Client: My target is an HxlR family transcriptional regulator from Actinoalloteichus: MNEADELFLSRWYAVRSLLGDKWVPAVLMAVSAGPLRRVEILSTIRSYSLSVEWSNRLDVLHDSILTKVLKKLTDEGLLTRSQKSEVFPPHVSYGLTPAARDFVSAMSAVVDWAGRHEQVIVRARAVRDGVADVDWHGEAESQR

The starting design is a 71-residue minibinder: SSEENKEIAKKLKKISEAKPRASKEELKEIKKELESLLKQVESAGDKSAEARGIIIRIKFLLFIVDNKLAQ

Structure prediction before any mutation:
């Protein structure tokens, strides 16, 4: 039994779990330049040109989904939540913890890998969407 | 202006496309361009959501370029 192999895999799957919601990377990216209020996070993410080519279908971040993602990331220790409830009106902002800041930096190397291997990414997207499987047969013909 | 913001967005797209293969010297050039673009957007005084989004994108790119240069 190789414990180093199990540790590598368990950490890989732990990272995958942290990224489970598709909006997690967008939230971490939005607050990387500094703390933001909730409405600023929402407007920032909506300003991203998230292509339908990868995230597809329903690529609009809704307020209720953002609420759940912010709570999850705060509970997991990836975001700080600062509230000045004794100031009127109350101000709440979210920022990266040191661990989340390190995580975003590490993930930028993985994103660079994706940029250097763009053909792999494009192929994977086409396979997911079924386009590569039908290039020779035509979709209208294959199901009769 | 919206036209000025569109031109800056085009430059940011080109930077994002080039960054994965950039040498350390090229990253330093990218950093200088990002700093220039940030000054350009901030000096325009544009308070629109589009301009704010561009500022945040530039600052995010500066954050990751700085981290890579520090390695």
């Amino acid at each position: 039994m190789n414990e180093a192999d199990e540790l590598f895999l368990s950490r890989w799957y732990a990272v995958r779990s942290l990224l489970g919601d598709k909006w997690v990377p967008a939230v971490l990216m939005a607050v990387s330049a500094g703390p933001l209020r909730r409405v600023e996070i929402l407007s920032t993410i909506r300003s991203y040109s998230l292509s339908v080519e990868w995230s597809n279908r329903l690529d609009v971040l809704h307020d209720s989904i953002l609420t759940k993602v912010l709570k999850k990331l705060t509970d997991e220790g990836l975001l700080t939540r600062s509230q000045k409830s004794e100031v009127f009106p109350p101000h709440v902002s979210y920022g990266l913890t040191p661990a989340a800041r390190d995580f975003v930096s590490a993930m930028s190397a993985v994103v660079d890998w994706a940029g250097r291997h763009e053909q792999v990414i494009v192929r994977a997207r086409a396979v997911r969407d079924g386009v590569a499987d039908v290039d020779w047969h035509g979709e209208a013909e294959s199901q009769r | 202006s919206s036209e000025e913001n569109k031109e800056i967005a085009k430059k940011l797209k080109k930077i994002s496309e080039a960054k994965p293969r950039a040498s350390k010297e090229e990253l330093k050039e990218i950093k200088k361009e990002l700093e220039s673009l940030l000054k350009q957007v901030e000096s325009a005084g544009d308070k629109s959501a589009e301009a704010r989004g561009i500022i945040i994108r530039i600052k995010f790119l500066l954050f990751i370029v700085d981290n890579k240069l520090a390695q």

Where does it sit?

Consultant: On a mostly helical site including the target's Met29 to Ala33, Thr44, and Arg101 to Arg116. The binder uses its first and third helices. All structures and outcomes here are computed, with no laboratory measurement behind them.

Client: How would you describe the impact of R21L on binding?

Consultant: Negative, the prediction says. In the binder's first helix, Arg21 rests against the target's Arg116 and hydrogen-bonds to its backbone. Leucine's side chain cannot make that bond, and no reliable pose emerges.

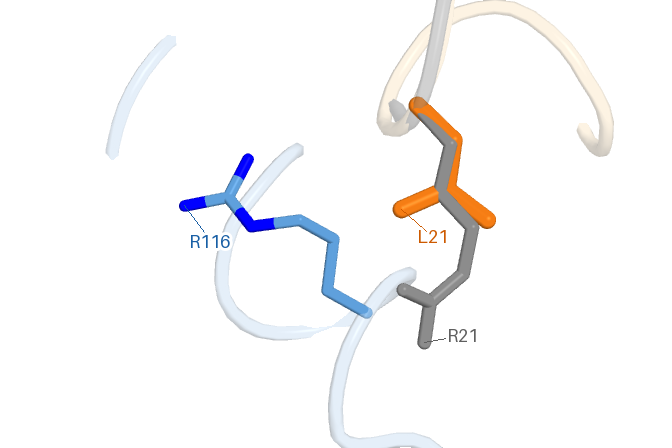
R21L overlaid on the earlier pose near target Arg116, with the old side chain gray, the new orange and the target blue. In every panel, a dashed line is a polar contact in that particular model; the text goes by what most predictions agree on, which may be fewer bonds.

Client: Does G53V/N67S strengthen, weaken or preserve binding?

Consultant: Strengthens, by this estimate, making it the current lead. In the third helix, Val53 reaches target Ser47 where glycine had no stable contact, and Ser67 hydrogen-bonds to target Ser105, which asparagine only leaned on. Either substitution could be responsible.

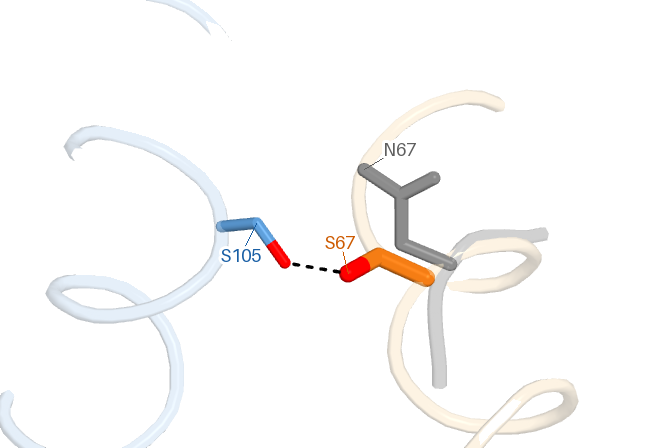
N67S beside target Ser105.

Client: Would I regret ordering K19L/V53G?

Consultant: Probably; predicted binding gets worse. Leu19 only grazes target Asp112, losing lysine's salt bridge, while Gly53 gives up target Ser47. Both losses may matter.

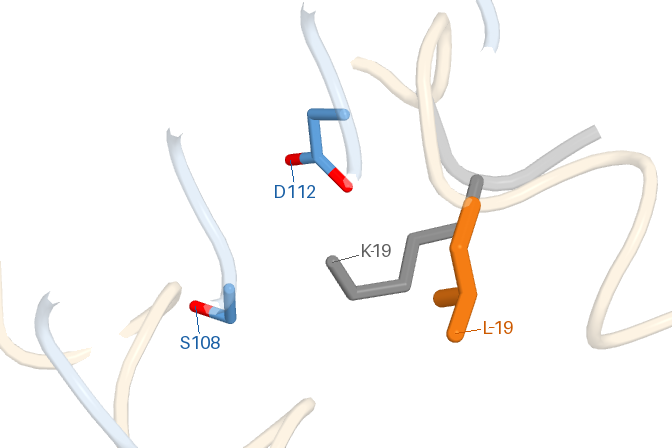
K19L with target Ser108 and Asp112.

Client: How does R21H rank against the current lead?

Consultant: They look equivalent in the prediction, so the lead stays. His21 still lies against target Arg116 without the hydrogen bond. That bond seems dispensable; perhaps a flat, polar group suits this spot better than leucine.

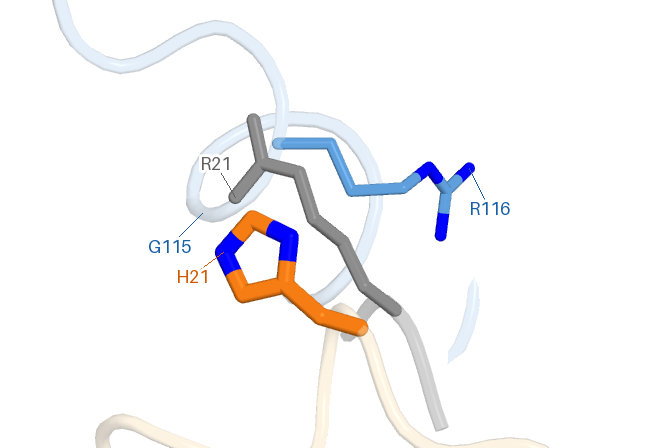
R21H with target Gly115 and Arg116.

Client: Describe the change in predicted affinity from P20Y/F63N.

Consultant: It falls sharply, with no credible pose. The binder's Pro20 nestles against target Asp112 and Gly115, and its Phe63 covers target Arg101 and Val104. Tyrosine may crowd the first spot, or asparagine may leave the second exposed.

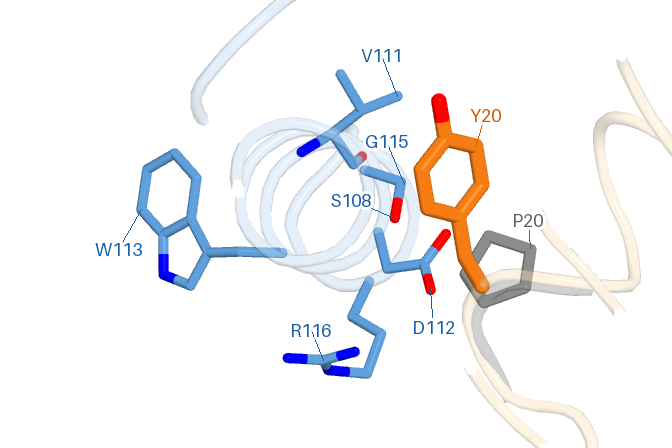
P20Y overlaid on the earlier pose near target Asp112, Gly115 and Arg116.

Client: What is the net effect of K19Y/R21Q?

Consultant: A net loss in modelled binding. Neither new residue holds a contact, so the links to target Asp112 and Arg116 from these positions go. The binder's Pro20, between them, also loses its backbone hydrogen bond to Arg116, suggesting this whole patch loosens.

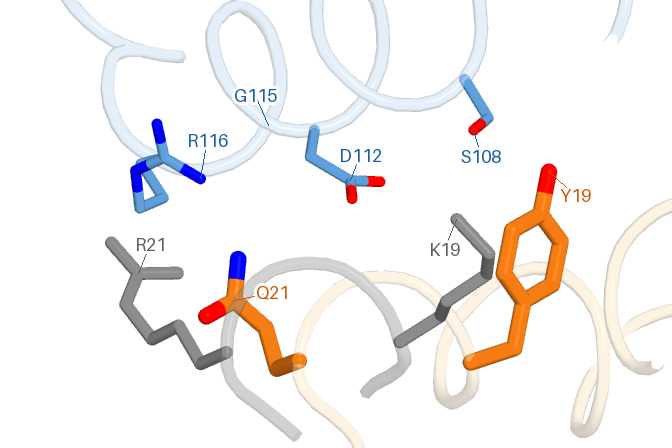
K19Y/R21Q with target Ser108, Asp112, Gly115 and Arg116.

Client: What impact does F60I have?

Consultant: Positive, as predicted, and it becomes the current lead. Phe60 touched target Met29 and Ser32; Ile60 meets Met29, Ala30 and Ala33, a nonpolar patch that plausibly suits its compact shape. The binder's Arg52 gains a salt bridge to target Glu40, and its Val53 shifts from target Ser47 to Ser43, though a few other contacts lapse.

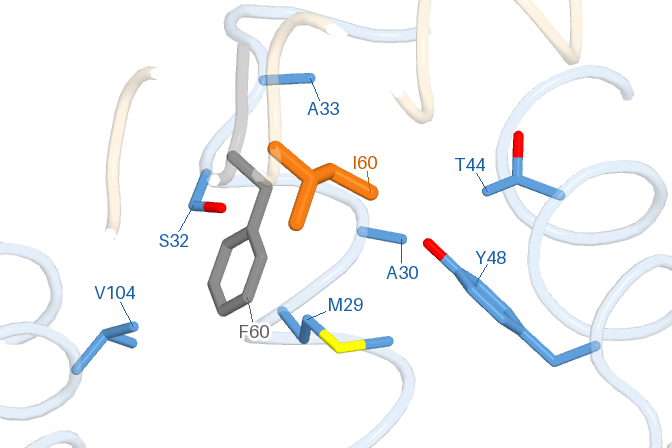
F60I among target Met29, Ala30, Ser32 and Ala33.

Client: What is your best estimate for F63Y/K68N?

Consultant: It greatly weakens predicted binding, leaving no dependable pose. Tyr63 adds a hydroxyl to the ring lying on target Ser32, Arg101 and Val104, while Asn68 removes the charge paired with target Asp112. This step cannot separate the two.

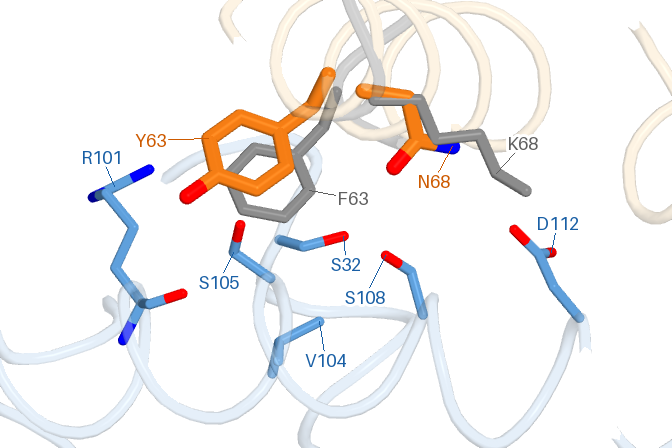
F63Y/K68N overlaid on the earlier pose near target Arg101, Val104 and Asp112.

Client: Is S67G an order I'd regret?

Consultant: Probably, as computed binding declines. Glycine loses the hydrogen bond and packing against target Ser105, and the binder's Lys59 and Ile60 slip off target Ala33. Serine's hydroxyl may help seat the helix, which glycine could also make more flexible.

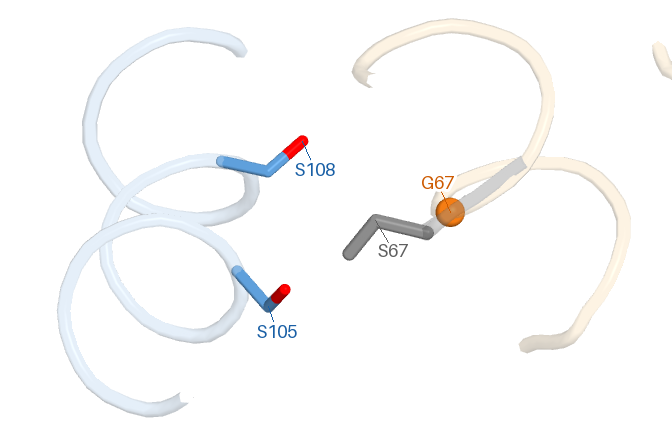
S67G with target Ser105 and Ser108.

Client: Which ranks higher, I56S or the current lead?

Consultant: The lead, by a wide predicted margin. The binder's Ile56 fits against target Leu36, Glu40 and Thr44. Small, polar serine probably cannot fill that space, and the variant has no convincing placement.

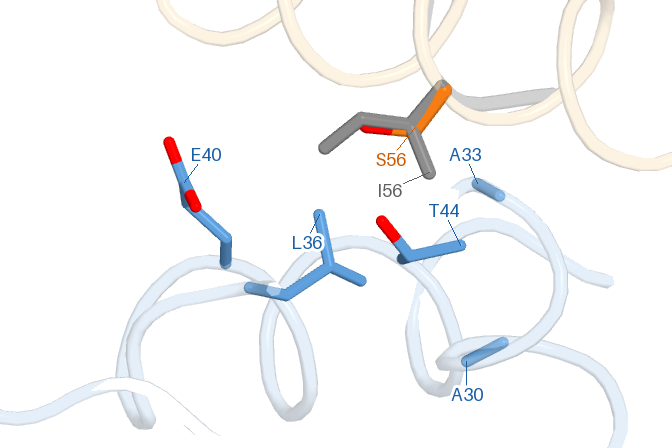
I56S overlaid on the earlier pose near target Leu36, Glu40 and Thr44.

Client: How does predicted affinity change with R57T/I60S?

Consultant: It drops steeply, and the pose becomes uncertain. Threonine shortens the binder's Arg57, which lies along target Tyr48, and serine removes Ile60's hydrophobic cover from target Met29, Ala30 and Ala33. Either might explain it.

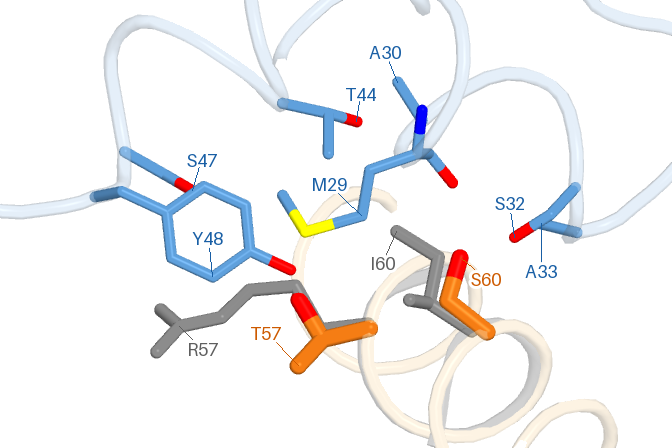
R57T/I60S overlaid on the earlier pose near target Met29, Ala33 and Tyr48.

Client: And the net effect of R57N/F63M?

Consultant: A large predicted loss, without a trustworthy pose. Asparagine has less reach toward target Tyr48 than arginine, and methionine, though hydrophobic, lacks the flat face that Phe63 offers target Arg101 and Val104. Their separate costs are unknown.

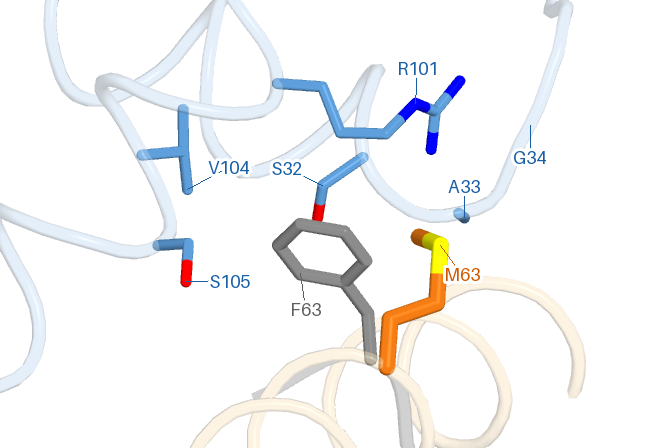
F63M overlaid on the earlier pose near target Ser32, Arg101 and Val104.

Client: How would you describe V53Y/F63K?

Consultant: Strongly negative, the model suggests, with no settled placement. Tyrosine is much bulkier than the valine touching target Ser43, and lysine replaces the binder's ring with a positive charge near target Arg101. Crowding or repulsion could be involved.

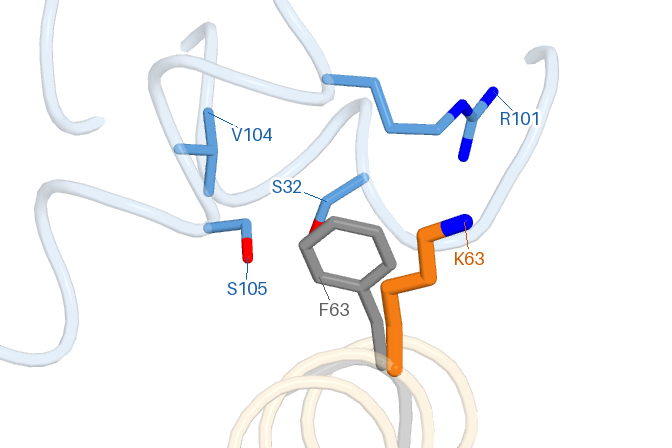
F63K overlaid on the earlier pose near target Arg101 and Val104.

Client: Does I60L strengthen, weaken or preserve binding?

Consultant: Weakens it greatly, by this estimate. Leucine is isoleucine's isomer, yet no reliable pose remains against target Met29, Ala30 and Ala33. Shape may matter, but the larger phenylalanine was tolerated, and the contacts don't explain the difference.

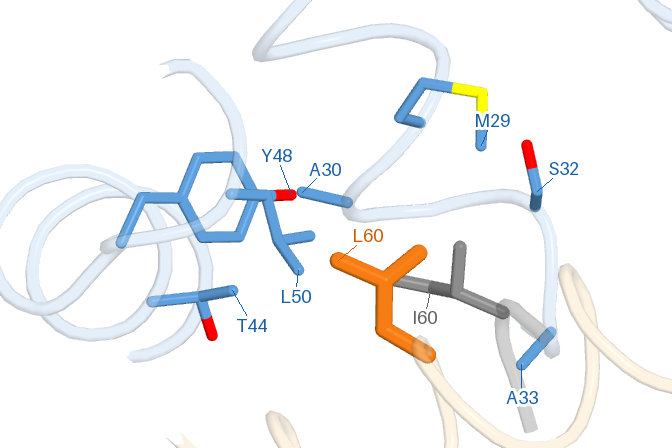
I60L among target Met29, Ala30 and Ala33.

Client: Would I regret ordering I64M?

Consultant: No, predicted binding improves greatly, and this becomes the current lead. Ile64 only brushed target Ser108; the longer, flexible Met64 lightly touches Met29, Ser32 and Val104 as well. The binder's Lys19 also gains a hydrogen bond to Ser108. The fit may be snugger, but such light contacts hardly explain so large a gain.

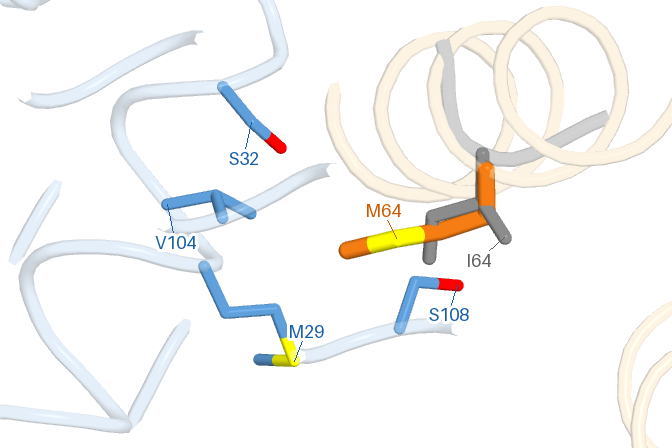
I64M with target Met29, Ser32, Val104 and Ser108.

Client: Rank F63Y against the current lead.

Consultant: The lead is predicted to bind far more strongly. Phe63 contacts target Ser32, Arg101, Val104 and Ser105; Tyr63 keeps only Ser32 and picks up Ala33, which the binder's Lys59 and Ile60 lose. The added hydroxyl apparently displaces the ring, and may also have hurt F63Y/K68N.

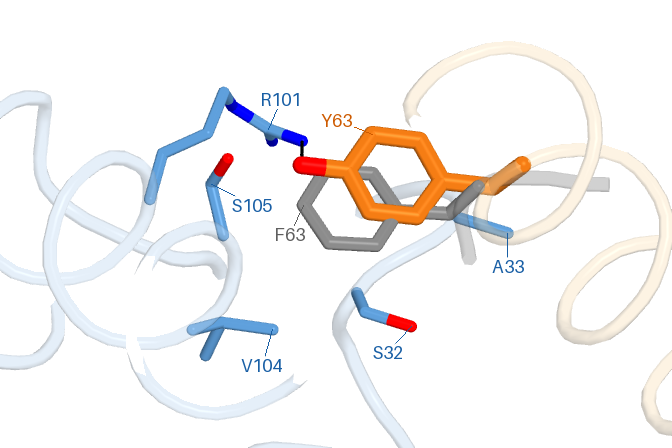
F63Y with target Ser32, Ala33, Arg101, Val104 and Ser105.

Client: Which design comes out best overall?

Consultant: The one carrying G53V/F60I/I64M/N67S, with a confidently modelled interface and far better predicted binding than the start: SSEENKEIAKKLKKISEAKPRASKEELKEIKKELESLLKQVESAGDKSAEARVIIIRIKILLFMVDSKLAQ

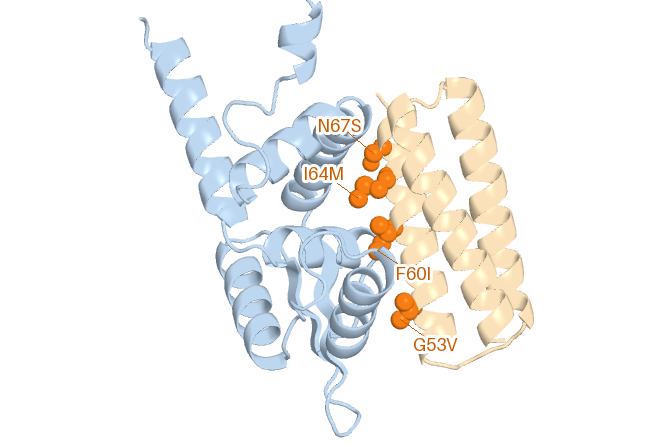
The final complex, with the target pale blue, the binder pale orange and the changed side chains as orange spheres.

Client: So what does this target want from a binder?

Consultant: The predictions favor a closely fitted hydrophobic face on the binder's third helix: Ile56 against target Leu36 and Thr44, Ile60 against Met29, Ala30 and Ala33, Phe63 against Arg101 and Val104, and flexible Met64 alongside. Around it, they favor the binder's Ser67 hydrogen-bonding to target Ser105.

The best design also pairs its Lys19 and Lys68 with target Asp112 and its Arg52 with target Glu40, and keeps its own Pro20, Val53 and Arg57 in contact, though none of these is tested alone. Binder position 21 accepts arginine or histidine against target Arg116.

The predictions argue against leucine at binder position 21 or 60, serine at 56, glycine at 67 and tyrosine at 63. Every variant replacing the binder's Phe63 fares far worse, although most carry another substitution too.